# A nanobody against a CdiI immunity protein domain

The target was a CdiI immunity protein domain-containing protein from Actinomycetes, possibly represented here by a single domain.

Target sequence: MIRDQVREFVRLGCPLPSEQDNSEEGDEAFDEMERALHAIEKPVTDEEARLLVTCFGDDDCFGLAWTLLHLVESAPSPVVTSRPADDANTWISRLWMRYQNSLAG

Starting nanobody sequence: QVQLQESGGGLVQAGGSLRLSCAASGRTASKIAIGWFRQAPGKEREFVTAISASAGTTNYADSVKGRFTISRDNAKNTAYLQMNSLKPEDTAVYYCAGIRDLWNYEPSDAAYWGQGTQVTVSS

The site was a largely helical, acidic surface that included target Asp27, Glu34 and Asp60 and the rings of Phe30, His38, Phe62, Trp66 and His70. The nanobody met it with all three binding loops, CDR1 to CDR3, and its residues are numbered sequentially along the chain. Each step altered the best design so far, called the template. All structures and effects on binding were computed from a model of the interface, not measured.

Step 1. Predicted affinity for the p.Lys31Asn variant, altered in CDR1, went down. Binder Lys31 had formed a salt bridge with target Asp27 while resting against target Phe30 and Phe62. Neutral asparagine kept the ring contacts but lost the bridge, which probably outweighed a new hydrogen bond from binder Asp101 to target Thr67. The starting design remained the template.

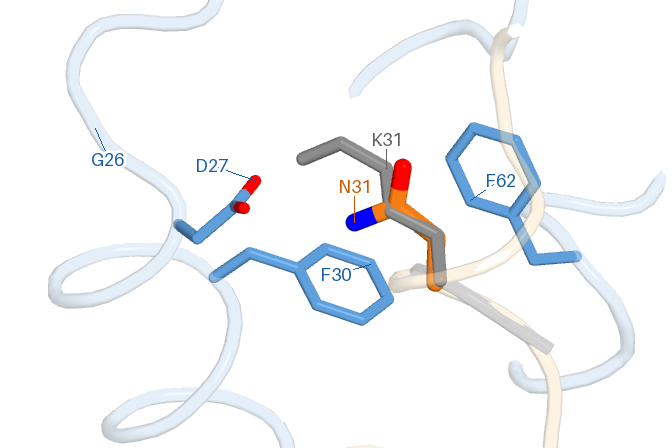
The p.Lys31Asn substitution near target Asp27, Phe30 and Phe62, with the old side chain in gray, the new one in orange and target residues in blue. Only one of the repeated predictions is pictured each time, with dashes for its possible hydrogen bonds; only those that persist from model to model count as bonds in the text.

Step 2. Modelled with the target, p.Lys31Val seemed a far weaker binder. No reliable binding arrangement emerged, and the template kept its lysine. Short, branched valine presumably offered neither a charge for target Asp27 nor enough reach for the nearby rings.

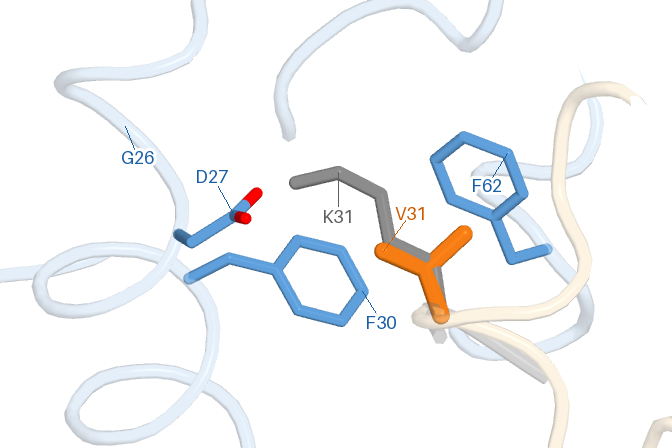
The p.Lys31Val variant laid onto the template's pose, beside target Asp27, Phe30 and Phe62.

Step 3. Under p.Asp101Pro, in CDR3, interaction with the target was predicted to be strongly disfavoured. Binder Asp101 had touched target Thr67 and His70 and hydrogen-bonded to the histidine. Proline's side chain cannot make that bond and also constrains the backbone, either of which might explain why the variant could not be placed with confidence. It was dropped.

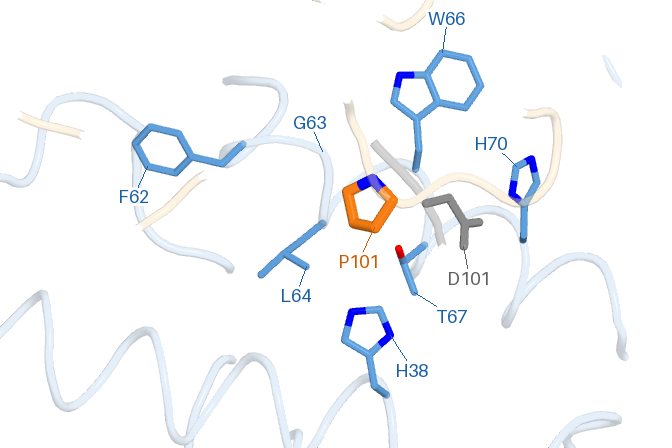
The p.Asp101Pro substitution with target Trp66, Thr67 and His70.

Step 4. With p.Asn104Ile, also in CDR3, the nanobody ranked alongside the template in predicted binding. Isoleucine still lay against target His70 but lost asparagine's hydrogen bond to it, while binder Ser52 gained one to target Glu34. The lost bond may have been minor or compensated. The template was unchanged.

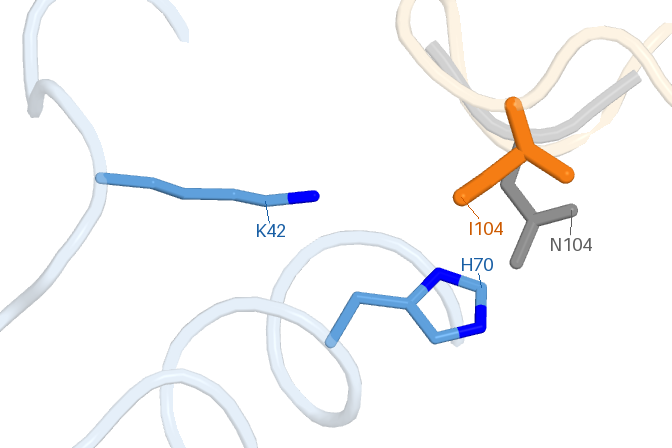
The p.Asn104Ile substitution beside target Lys42 and His70.

Step 5. Predicted affinity for the variant combining p.Ala53Lys in CDR2 with p.Asp101His fell sharply. The backbone of binder Ala53 had hydrogen-bonded to target Glu34, and binder Asp101 to target His70. The variant gave no dependable complex, so neither substitution could be singled out, and neither was kept.

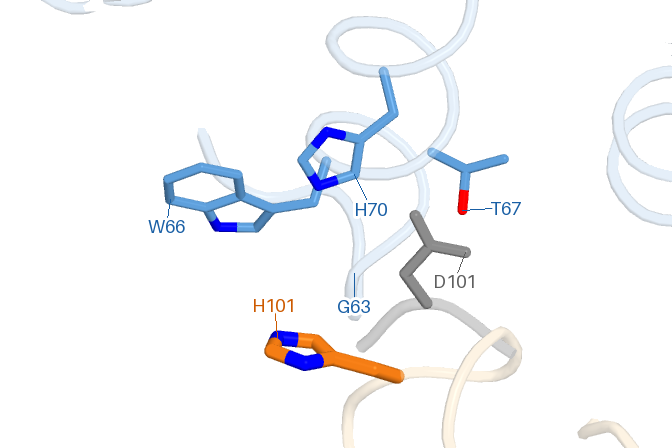
The p.Asp101His substitution near target Trp66, Thr67 and His70.

Step 6. In the modelled complex, the CDR3 variant p.Asp109Asn appeared to be a stronger binder, and it became the template. Neither side chain made steady contact with the target. Elsewhere, binder Ser52 and Thr57 gained hydrogen bonds to target Glu34 and His38, respectively, and binder Arg100 moved from target Trp66 to Asp60, while some other CDR3 packing was lost. Removing a negative charge may have suited the acidic target, but no direct contact explained the gain.

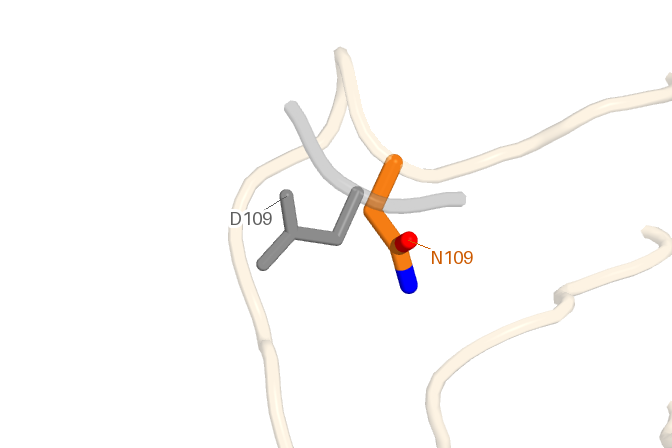
The p.Asp109Asn substitution, with no target residue close enough to be drawn.

Step 7. Under p.Asp101Ile, binding was expected to be much less favourable. Binder Asp101 now lay against target Trp66 and His70, still hydrogen-bonded to the latter. Isoleucine kept only the tryptophan contact, and binder Thr57 and Arg100 lost contacts with target His38 and Asp60. Hydrophobic packing apparently could not replace the polar link, so aspartate stayed.

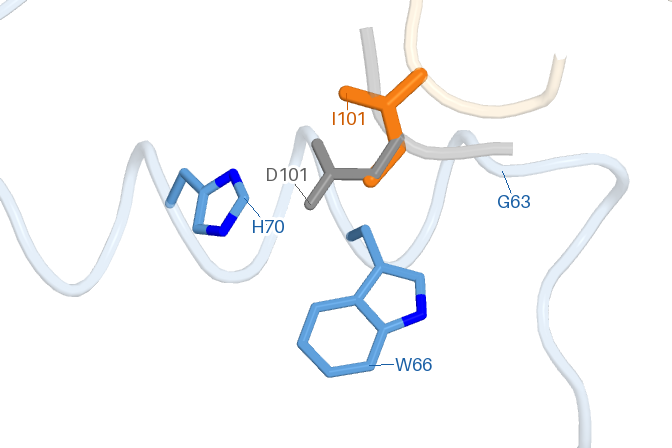
The p.Asp101Ile substitution with target Gly63, Trp66 and His70.

Step 8. With p.Ser30Asn in CDR1 and p.Asp101Arg, the nanobody ranked far below the template in computed binding. Binder Ser30 had hydrogen-bonded to target Asp27, and binder Asp101 to target His70, but the variant found no convincing fit. The charge reversal at position 101 was a plausible cause, though it was not tested alone. Both substitutions were discarded.

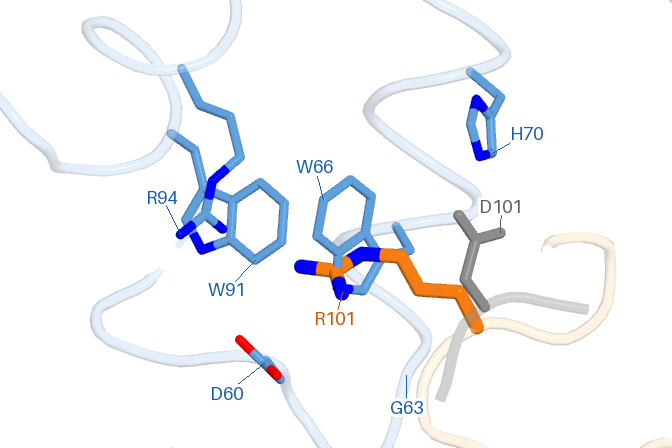
The p.Asp101Arg substitution laid onto the template's pose, near target Asp60, Trp66, His70 and Arg94.

Step 9. Predicted affinity for p.Ser54Tyr in CDR2 together with p.Trp103Thr in CDR3 dropped steeply. Binder Ser54 had touched target Asp31 and held target Glu34 through both backbone and side chain, while binder Trp103 covered target Thr67 and His70. Tyrosine may have crowded the first spot, or threonine left the second bare, but the complex was too uncertain to tell. The template stood.

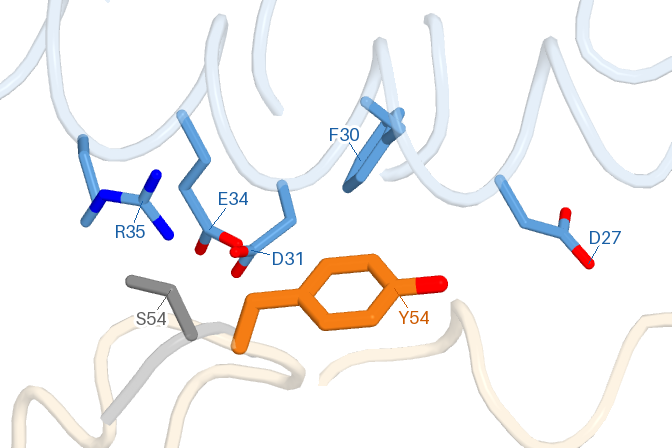
The p.Ser54Tyr substitution beside target Asp31, Glu34 and Arg35.

Step 10. The variant carrying p.Ala55Tyr in CDR2 and p.Arg100His in CDR3 was modelled as a much weaker binder and was set aside. Binder Ala55 had only grazed target Glu34, whereas binder Arg100 had formed a salt bridge with target Asp60. Shorter, mostly neutral histidine would struggle to keep that bridge, but with two changes and no trustworthy structure, the cause stayed open.

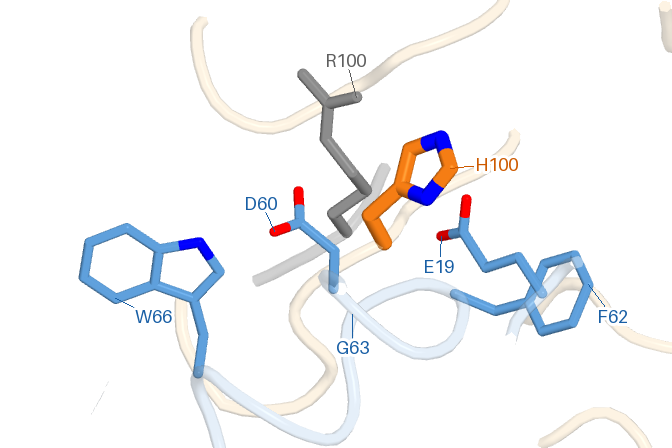
The p.Arg100His substitution near target Glu19, Asp60 and Phe62.

Step 11. Under p.Ala33Tyr, in CDR1, interaction with the target was predicted to be favoured. Alanine had made no lasting contact, but tyrosine reached target Glu34, His38, Gly63 and Leu64 and hydrogen-bonded to His38. Its ring probably filled unused space while its hydroxyl supplied a polar partner. Binder Arg27 also gained a salt bridge to target Asp27 and a bond to the backbone of target Asn22, although binder Ser52 lost its bond to target Glu34. This variant became the template.

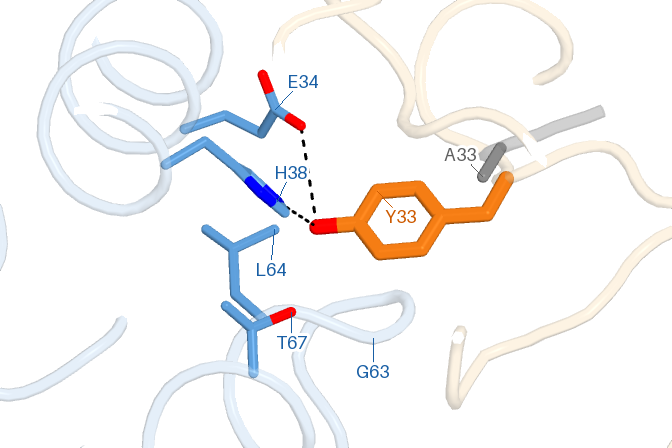
The p.Ala33Tyr substitution among target Glu34, His38, Gly63 and Leu64.

Step 12. With p.Tyr33Trp and the CDR2 substitution p.Thr57Asn, predicted binding ranked far below the template's. Binder Asn57 preserved threonine's packing and hydrogen bond with target His38. Binder Trp33 bonded to target Glu34 instead of His38, and binder Arg27 lost its hold on target Asn22 and Asp27. The larger ring may have displaced CDR1, though its effect was not isolated. Neither change was carried forward.

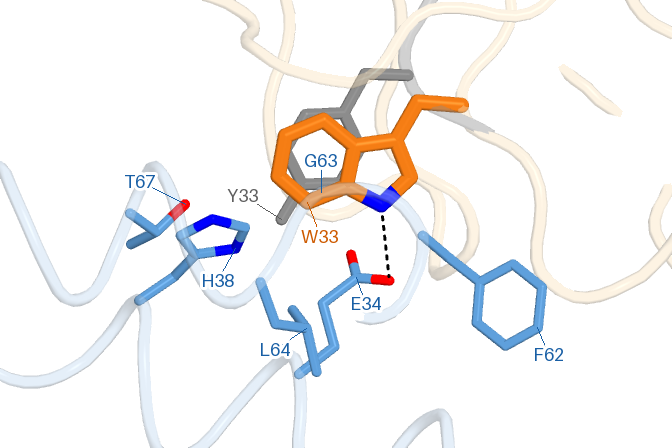
The p.Tyr33Trp substitution with target Glu34, His38, Gly63 and Leu64.

Step 13. Predicted affinity for p.Asp101Asn went far down, and the template retained aspartate. Asparagine still touched target Trp66 but lost both the packing and the hydrogen bond with target His70, and contacts around binder Arg27 and Tyr33 shifted. Because the two side chains are nearly the same size, this suggested that the negative carboxylate itself mattered, consistent with the other replacements tried here.

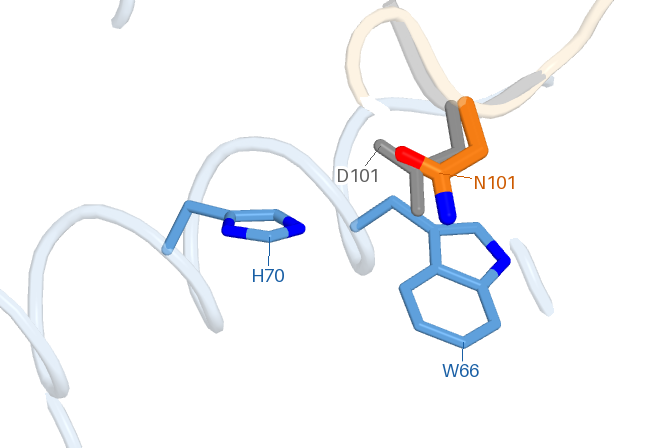
The p.Asp101Asn substitution beside target Trp66 and His70.

Step 14. Modelled in the complex, the CDR2 variant p.Ser52Lys looked a far weaker binder. Lysine kept serine's contact with target His38 and even added a hydrogen bond. However, binder Tyr33 lost its packing on that histidine, and binder Arg27 lost its bonds to target Asn22 and Asp27. The long side chain apparently disturbed more than it contributed, so serine stayed.

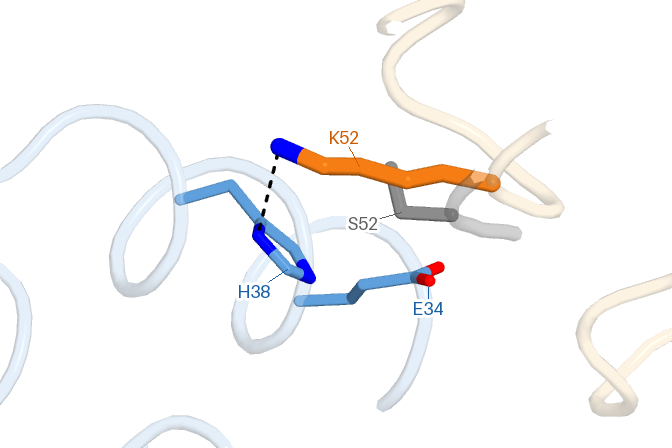
The p.Ser52Lys substitution near target Glu34 and His38.

Step 15. Under p.Ser30Ile and p.Lys31Arg, both in CDR1, binding was computed to be more favourable, and both entered the template. Binder Arg31 retained lysine's salt bridge to target Asp27 and its contacts with target Phe30 and Phe62. It also touched target Asn22 and hydrogen-bonded to the backbones of target Asp21 and Ser23, as the several donors of a guanidinium group allow. Binder Ser30 had by then lacked a steady contact, and isoleucine merely brushed target Asp27. The contacts pointed toward arginine, but neither substitution was tested separately.

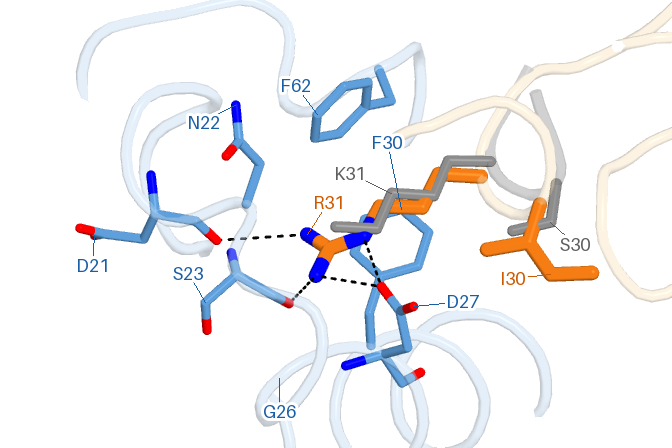
The p.Lys31Arg and p.Ser30Ile substitutions with target Asp21, Asn22, Ser23, Asp27, Phe30 and Phe62.

Step 16. With p.Thr57Leu, the nanobody ranked below the template in predicted affinity, and threonine was kept. Leucine still touched target His38 but had no hydroxyl to bond with it, and binder Tyr33 and Ser52 lost their packing against the same ring. These losses probably outweighed a new salt bridge from binder Arg27 to target Glu24.

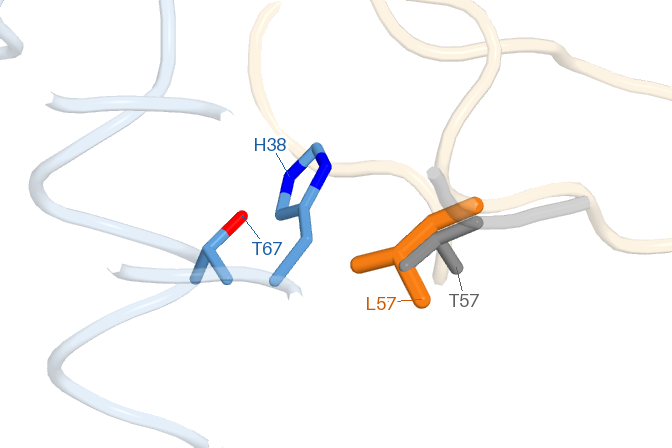
The p.Thr57Leu substitution beside target His38 and Thr67.

The best design overall came from step 15 and carried p.Ser30Ile, p.Lys31Arg, p.Ala33Tyr and p.Asp109Asn. It was predicted to bind far better than the starting nanobody, with a confidently modelled interface.

Final sequence: QVQLQESGGGLVQAGGSLRLSCAASGRTAIRIYIGWFRQAPGKEREFVTAISASAGTTNYADSVKGRFTISRDNAKNTAYLQMNSLKPEDTAVYYCAGIRDLWNYEPSNAAYWGQGTQVTVSS

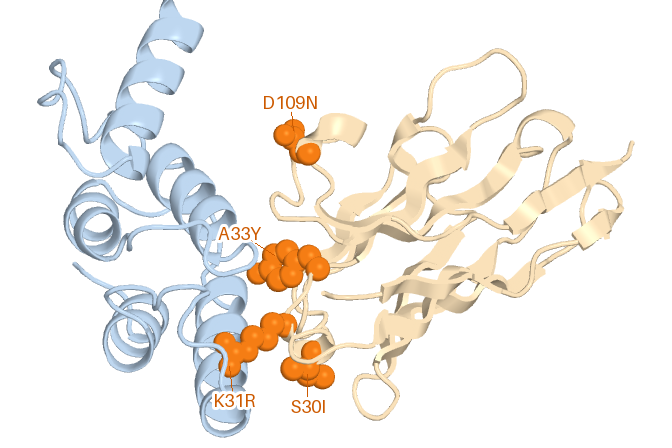
The whole final complex, with the target in pale blue, the binder in pale orange and the side chains that differ from the start as orange spheres.

Against this target, the predictions favoured positive side chains facing the acidic residues. Binder Arg27 and Arg31 paired with target Asp27 and bonded to the adjacent loop's backbone, while binder Arg100 bridged to target Glu19 and Asp60. Around target Glu34 and His38, they favoured tyrosine at binder position 33, small residues at 52 to 54 and a hydrogen-bonding side chain at 57. Target His70 was best served by aspartate at binder position 101, with Trp103 alongside, whereas neutral asparagine was preferred away from the interface at 109. The predictions argued against replacing binder Asp101, removing the charge at 31, or placing lysine at 52 or leucine at 57. Bulkier residues at 53 to 55 and tryptophan at 33 also looked risky, although they were tried only in paired substitutions.